The surface this nanobody covers has two parts: a helical face that runs from small polar and hydrophobic side chains to acidic ones, and a neighbouring stretch of loop and short strand where acidic and hydrophobic residues mingle. It belongs to a carrier domain-containing protein from Psychrobacter. All the structures and changes in binding described here were predicted by computation, not measured.

The target sequence, which may be one domain of the protein: MTHEKIMKLVANTIEETFMVDATEVTRDTVAIDISGWDSLSHTILLSNIEDQLDQTLDLEELDFKNVGDLVDFIIKQVNSSL

The starting nanobody, 122 residues long: QVQLVESGGGSVQPGESLRLSCQASGRSISNLVMAWYRQAPGKQRELVARILPAGGTRYGDSAWGRFTISRDNTRNTVYLQMTSLNVEDTAVYYCNGLLVEQGEGITIRAYWGRGTQVTVSS

Predicted starting complex, target first:
């Protein structure tokens, strides 16, 4: 999948999980700026992303500062499963 | 620090069942993402099952329909119930715990047990 498709999927999932506007989500968006995004709800977000991907993510490799890092991680995971 | 110790492995025949346990110490598992991985000789480590703090579960393709992950937060223990075992399930099974922390970003710290051997043979 392309970066554009993964970015859109992630932004839409953030919108659904935290009730925010997906069009305001960019690569530079950080978790602390989105109400309701904390350590516990992050696990829920990842599970929602997995549901949209129909693919399990290997979470142990994830350290990220912003949405862009999350998108890049997902791209890596999707591409390595091919 | 989190320490994870697996138990319940052993040798069984095809079609039989085993229950693996993972005892955690140092931290409560109630806020950890807990998982079982396995590694067979000559293969890469693969996810078997994962359970989120909120209780949601996810299974690897090899485990689908046959294995069940569960947690008991009061005993600080995670289980893997394995049924209908076959030779291809022979592997070392590892307990894994992930601590998700929020600061400026999201950081995941991984903890691993030493593994328990499961051998399925006739």
């Amino acid at each position: 999948m392309t970066h554009e498709k993964i970015m859109k999927l992630v932004a839409n999932t953030i919108e659904e999980t935290f009730m925010v506007d997906a069009t305001e989500v960019t690569r530079d968006t950080v978790a602390i700026d989105i109400s309701g995004w904390d350590s516990l709800s992050h696990t829920i977000l990842l599970s929602n992303i997995e549901d949209q991907l129909d693919q399990t993510l290997d979470l142990e490799e994830l350290d990220f500062k912003n949405v862009g890092d999350l998108v890049d991680f997902i791209i890596k995971q999707v591409n390595s499963s091919l | 620090q989190v320490q994870l110790v697996e138990s319940g492995g052993g040798s069984v025949q095809p079609g039989e069942s085993l229950r693996l346990s993972c005892q955690a110490s140092g931290r409560s598992i109630s806020n950890l993402v807990m998982a079982w991985y396995r590694q067979a000789p000559g293969k890469q480590r693969e996810l078997v099952a994962r359970i989120l703090p909120a209780g949601g579960t996810r299974y690897g393709d090899s485990a689908w329909g046959r294995f069940t992950i569960s947690r008991d937060n009061t005993r600080n223990t995670v289980y893997l119930q394995m049924t209908s075992l076959n030779v291809e399930d022979t592997a070392v099974y590892y307990c894994n715990g992930l601590l998700v922390e929020q600061g400026e970003g999201i950081t995941i710290r991984a903890y691993w047990g030493r593994g328990t051997q499961v051998t399925v043979s006739s």

Residues are numbered sequentially along each chain, not by an antibody scheme. At the start, the binder's CDR2 lay against the helical face, with its R50 and R58 paired with acidic side chains, while CDR3 reached across the target's S39 and H42 to the strand at F64. A script chose the edits, and each variant was built on and compared with the best design so far, called the reference.

The G56R+I108L variant showed improved predicted binding to the target. In CDR2, G56 had made no steady contact, whereas arginine reached the target's helix, hydrogen bonding to S47 and N48 and forming a salt bridge with D51. In CDR3, I108 had only grazed the target's L62 and D63, while leucine paired its backbone with that of L62 and rested against F64. Either edit could have supplied the gain, and both were carried into the new reference.

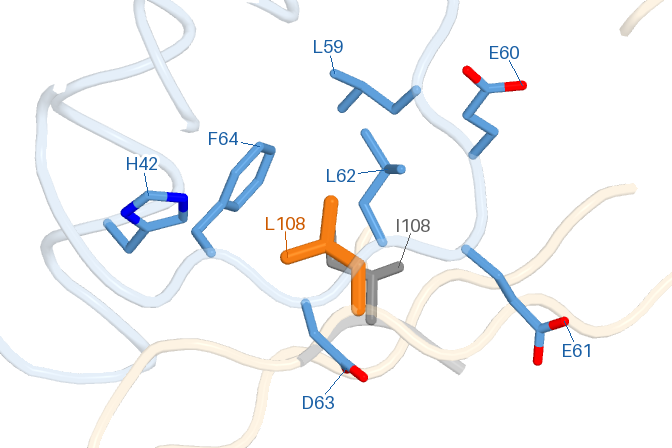
I108L beside the target's L62, D63 and F64, with the old side chain in gray, the new one in orange and target residues in blue. The close-ups each come from a single predicted structure, whose polar contacts are dashed; a bond that most other predictions lack is treated as absent in the text.

Under V33T+L108Y, predicted binding was about the same, so the reference stayed. In CDR1, threonine only brushed the target's T43, where valine had packed. Tyrosine at 108 kept the backbone bond to the target's L62 and traded F64 for packing against H42, L59 and L62, plus a hydrogen bond to H42. Elsewhere, the binder's R56 lost its salt bridge and its V100 left the target's T43. Gains and losses may have cancelled.

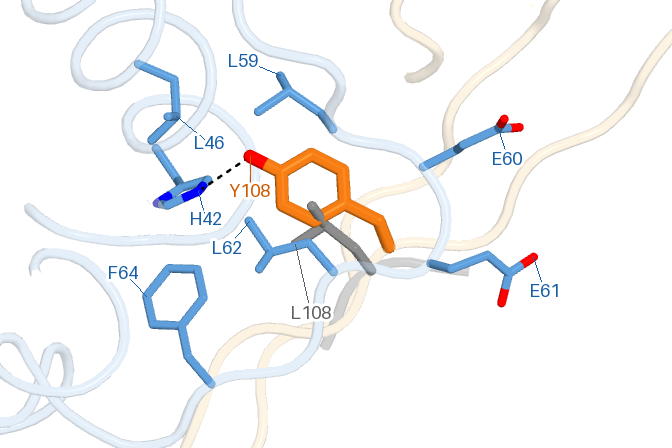
L108Y among the target's H42, L59, L62 and F64.

After R58H, the binder was predicted to hold the target far more loosely than the reference did. This CDR2 arginine had lain against the target's E50 and T56 and formed a salt bridge with D51. With histidine, the binder could not be placed reliably, so its new contacts were unknown. Histidine is shorter and mostly uncharged, probably a poor substitute beside an acidic patch.

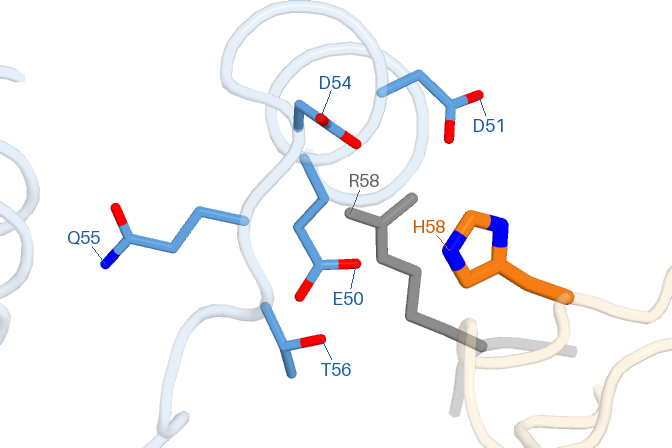
R58H near the target's E50, D51 and T56.

Grafting E101Y onto the reference loosened its modelled grip. Glutamate and tyrosine alike only skimmed the target's S39, so this CDR3 position's own contacts did not explain the result. The differences lay elsewhere: the binder's R109 gained a salt bridge with the target's E61, but its R56 lost packing on the target's S47 and the bridge to D51, and its R58 came away from the target's T56.

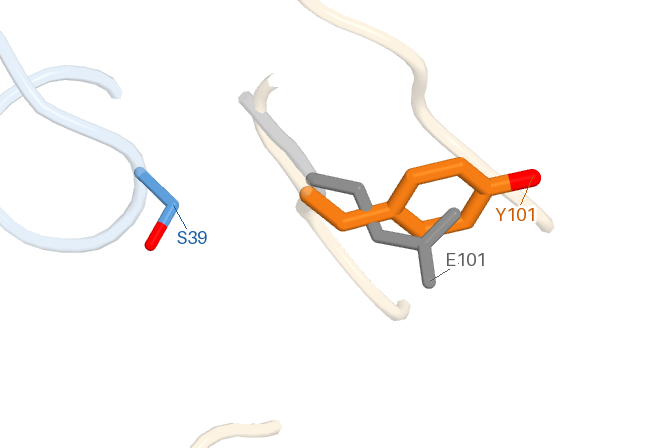
E101Y next to the target's S39.

The L98F+V100Y variant's predicted affinity decreased. Both CDR3 positions kept their target partners and added more: phenylalanine reached E60 as well as L59, and tyrosine extended beyond S39, H42 and T43 to touch L46 and hydrogen bond to the L59 backbone. However, the binder's T107 and L108 lost their hydrogen bonds to the target's strand, and its framework residue L47 left the target's T56. The larger rings may have made room for themselves at their neighbours' expense.

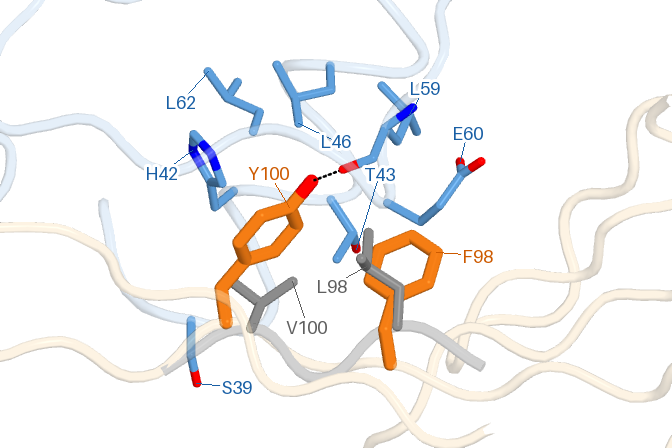
L98F+V100Y with the target's S39, H42, T43, L46, L59 and E60.

When the binder underwent R58Y, its complex was expected to form far less readily. No trustworthy pose emerged to show what replaced arginine's contacts with the target's E50, D51 and T56. Tyrosine offers bulk and a hydrogen-bonding group but no positive charge. Together with the histidine result, this suggested that the site favors a long, flexible, positive side chain over a ring.

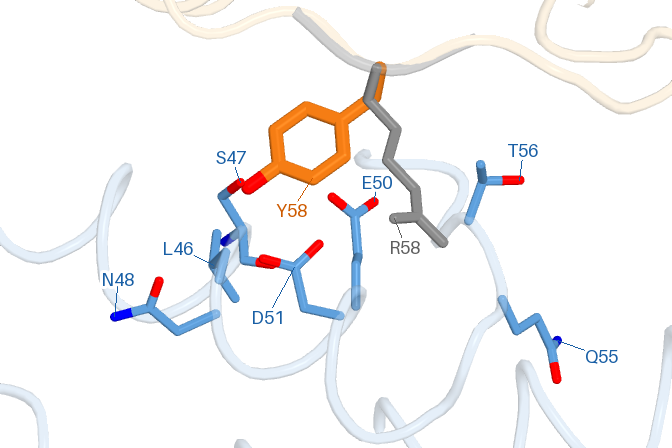
R58Y, laid onto the reference's pose, near the target's S47, E50, D51 and T56.

The I106P variant showed greatly reduced binding in the prediction. Like isoleucine, proline at this CDR3 position packed against the target's A31, H42 and F64, but the backbone hydrogen bond with F64 disappeared. Proline has no backbone NH to donate and restricts a loop's shape, either of which could account for the damage. The binder's Q102 also lost its hold on the target's W37 and D38, and new salt bridges elsewhere did not compensate.

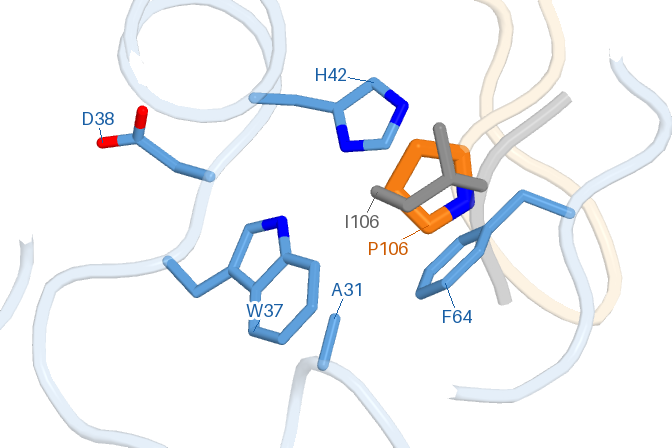
I106P beside the target's A31, H42 and F64.

Under Y59F+R109L, computed binding was worse. The binder's Y59, in CDR2, had hardly touched the target's T56, and phenylalanine made no steady contact. In CDR3, R109 had formed a salt bridge with the target's D63, while leucine found no partner. Nearby, the binder's L108 came off the target's F64, and its A110 lost a backbone hydrogen bond to the target's E61. Removing a positive charge beside this acidic stretch was the likelier cause, though the edits were not tested separately.

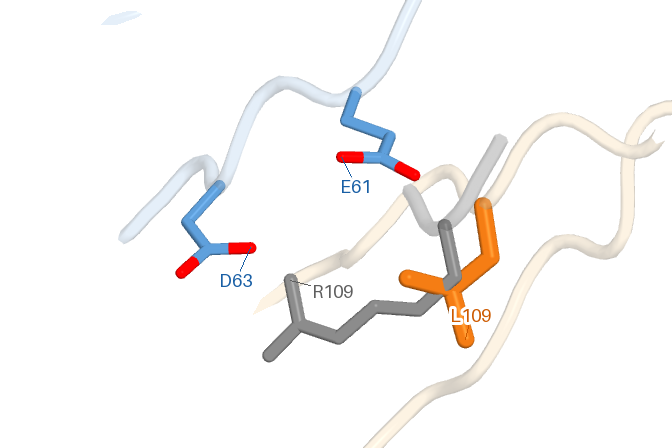
R109L near the target's E61 and D63.

After I106M, the binder was predicted to hold the target more tightly than the reference did. Methionine preserved the backbone bond with the target's F64 and the contact with H42, but shifted its other packing from A31 and F64 to W37, D38 and S39. Its longer, unbranched side chain seemed to suit the place where the target's loop enters the helix, even though the binder's V100 lost touch with the target's T43. This variant became the reference.

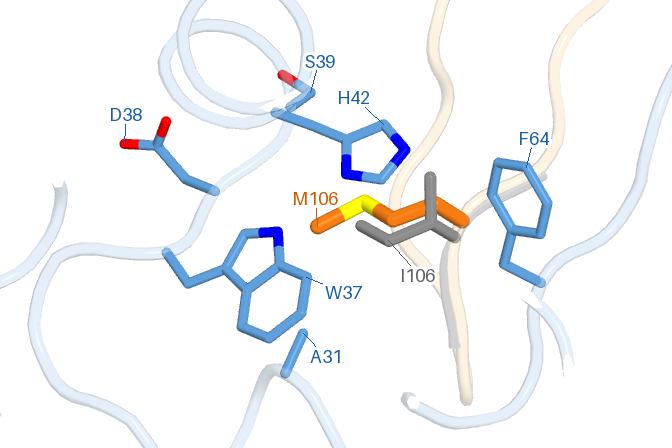
I106M among the target's A31, W37, D38, S39, H42 and F64.

Grafting T107S onto the reference left its modelled grip essentially unchanged, and threonine was retained. Both residues at this CDR3 position hydrogen bonded to the target's D63. Serine keeps threonine's hydroxyl and lacks only its methyl group, which apparently contributed little here.

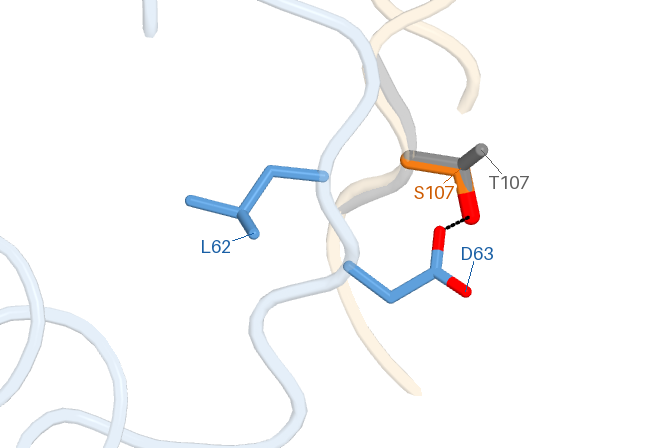
T107S beside the target's L62 and D63.

The L98I variant's predicted affinity increased. Leucine and isoleucine both packed against the target's L59, so the contacts did not explain the gain. Moving the branch closer to the backbone may have refined the fit or steadied CDR3 without the extra bulk of the phenylalanine tried earlier. The edit joined the reference.

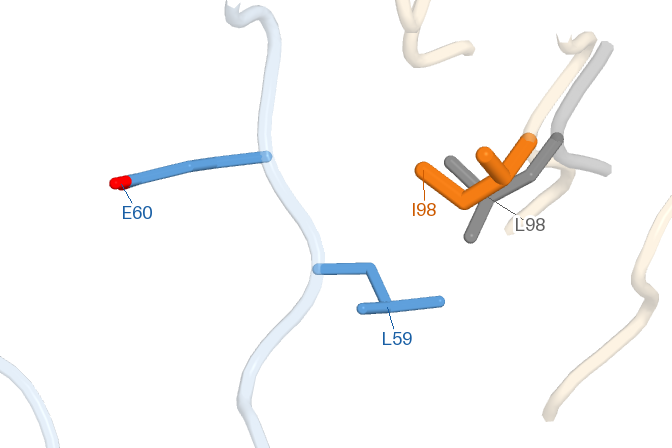
L98I next to the target's L59 and E60.

With Q102P+L108Y, the complex was expected to form far less readily. In CDR3, Q102 had rested on the target's D38, whereas proline only grazed S39. Tyrosine at 108 again hydrogen bonded to the target's H42 and left F64, but this time the backbone bond with L62 went too. The binder's M106 also lost the target's W37 and S39. Since L108Y had appeared in a neutral variant, suspicion fell on proline distorting the loop, although the reference had changed in between and neither edit was isolated.

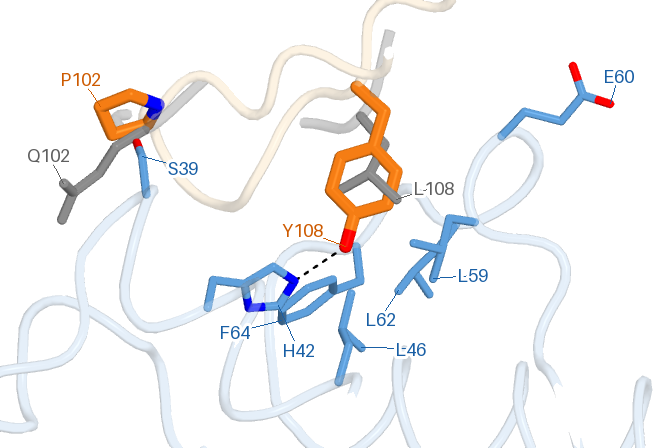
Q102P+L108Y with the target's S39, H42, L62 and F64.

The A110R variant showed sharply reduced predicted binding. This CDR3 alanine had sat against the target's E61 and hydrogen bonded to it through its own backbone. Arginine exchanged that for salt bridges with the target's E60 and D63 and hydrogen bonds to the E60 and L62 backbones. Across the interface, however, the binder's R56 and R58 lost contacts with the target's S47, and its M106 left the target's S39. Accommodating the long side chain may have shifted the binder on the helix, outweighing the attractive charge pairing.

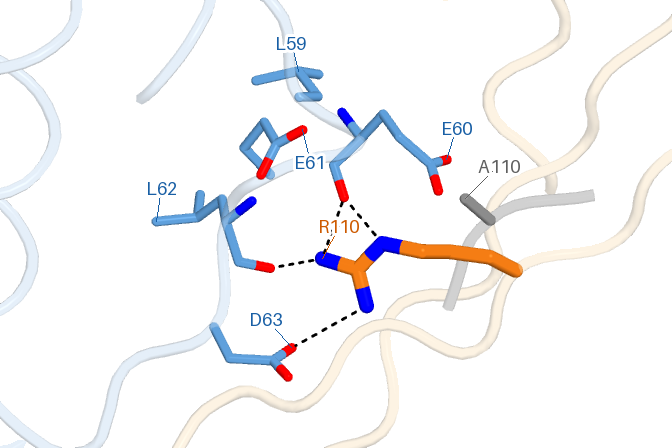
A110R beside the target's E60, E61, L62 and D63.

Under V100S+T107R, computed binding was far worse. Valine had packed against the target's S39 and H42, while serine stayed on S39 and hydrogen bonded to its backbone but no longer reached H42. Arginine at 107 replaced a hydrogen bond to the target's D63 with packing and a salt bridge. Lost hydrophobic cover over H42 was a plausible cost, but the bulkier arginine could also have been responsible.

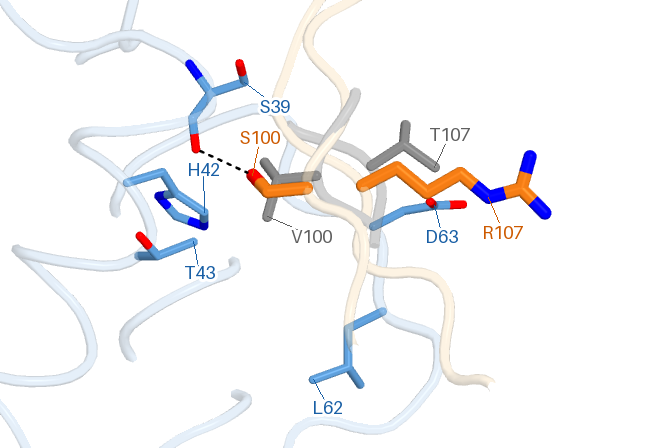
V100S+T107R with the target's S39, H42 and D63.

After V33I+L108I, the binder was predicted to hold the target more loosely than the reference did. Position 33 still packed against the target's T43, and position 108 kept both its backbone bond with the target's L62 and its contact with F64, so the contacts offered no explanation. The result was consistent with a preference for leucine at 108, but the added bulk at 33 could equally have mattered.

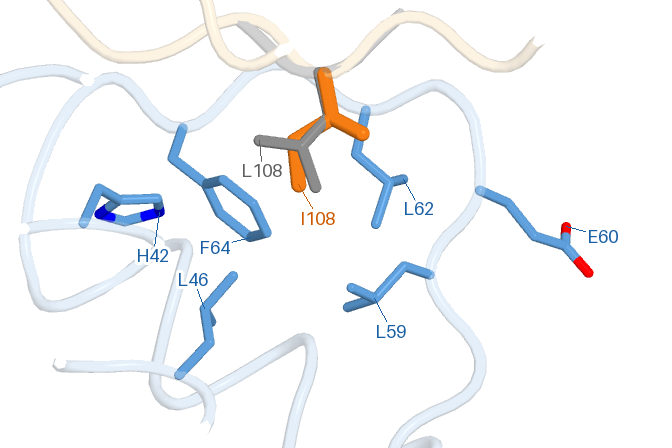
L108I near the target's H42, L59, L62 and F64.

Grafting R50Y onto the reference loosened its predicted grip. This CDR2 arginine had linked the target's helix and loop, forming a salt bridge with E50, hydrogen bonding to the L57 backbone and lying against L59. Tyrosine engaged only the helix, with hydrogen bonds to S47 and E50 and packing on E50. Those neutral contacts probably could not replace both the charge pair and the hold on the loop, and arginine stayed.

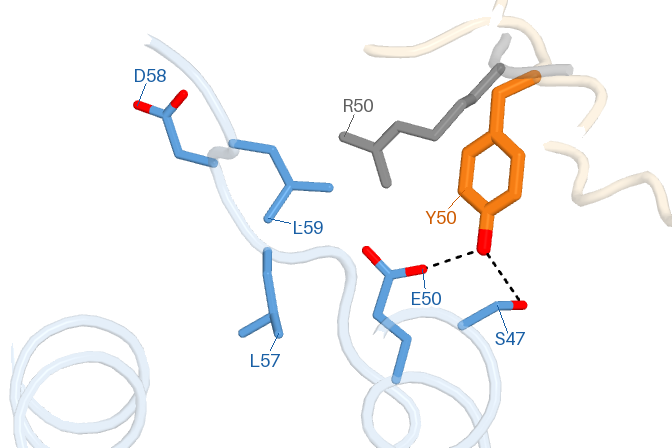
R50Y among the target's S47, E50, L57 and L59.

The best design overall carried G56R+L98I+I106M+I108L. It had a confidently modelled interface and was predicted to bind far better than the starting nanobody.

Its sequence: QVQLVESGGGSVQPGESLRLSCQASGRSISNLVMAWYRQAPGKQRELVARILPAGRTRYGDSAWGRFTISRDNTRNTVYLQMTSLNVEDTAVYYCNGILVEQGEGMTLRAYWGRGTQVTVSS

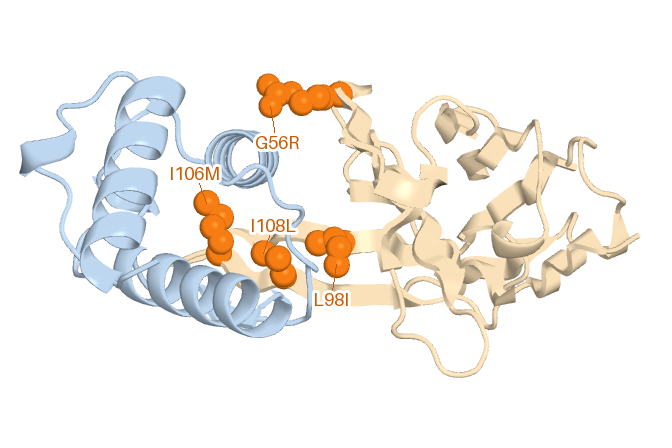
The whole final complex, with the target in pale blue, the binder in pale orange and the side chains that differ from the start as orange spheres.

On this target's helical face, the predictions favored arginines in the binder's CDR2. R50 and R58 met the acidic patch formed by the target's E50 and D51, and every ring tried in their place cost predicted binding, most severely at 58. The binder's R56 added hydrogen bonds to the target's S47 and N48, although its benefit was never separated from that of I108L.

In CDR3, the predictions favored medium-sized, nonaromatic hydrophobic side chains: isoleucine at 98 against the target's L59, methionine at 106 against its W37 to S39 and H42, and, on the weaker evidence of paired edits, valine at 100 and leucine at 108. The backbone at 106 and 108 bonded to the target's strand at F64 and L62. Around those anchors, either small hydroxyl side chain served at 107, arginine seemed worth keeping at 109, and alanine did far better than arginine at 110.

The changes to avoid, by the same predictions, were proline at 106 and probably 102, tyrosine at 101, and aromatic bulk at 98 and 100 together. Extra positive charge was no general remedy for this acidic surface, since variants with new salt bridges from 107 or 110 fared far worse. The favored binder added contacts while keeping both its CDR2 hold on the helix and its CDR3 pairing with the strand.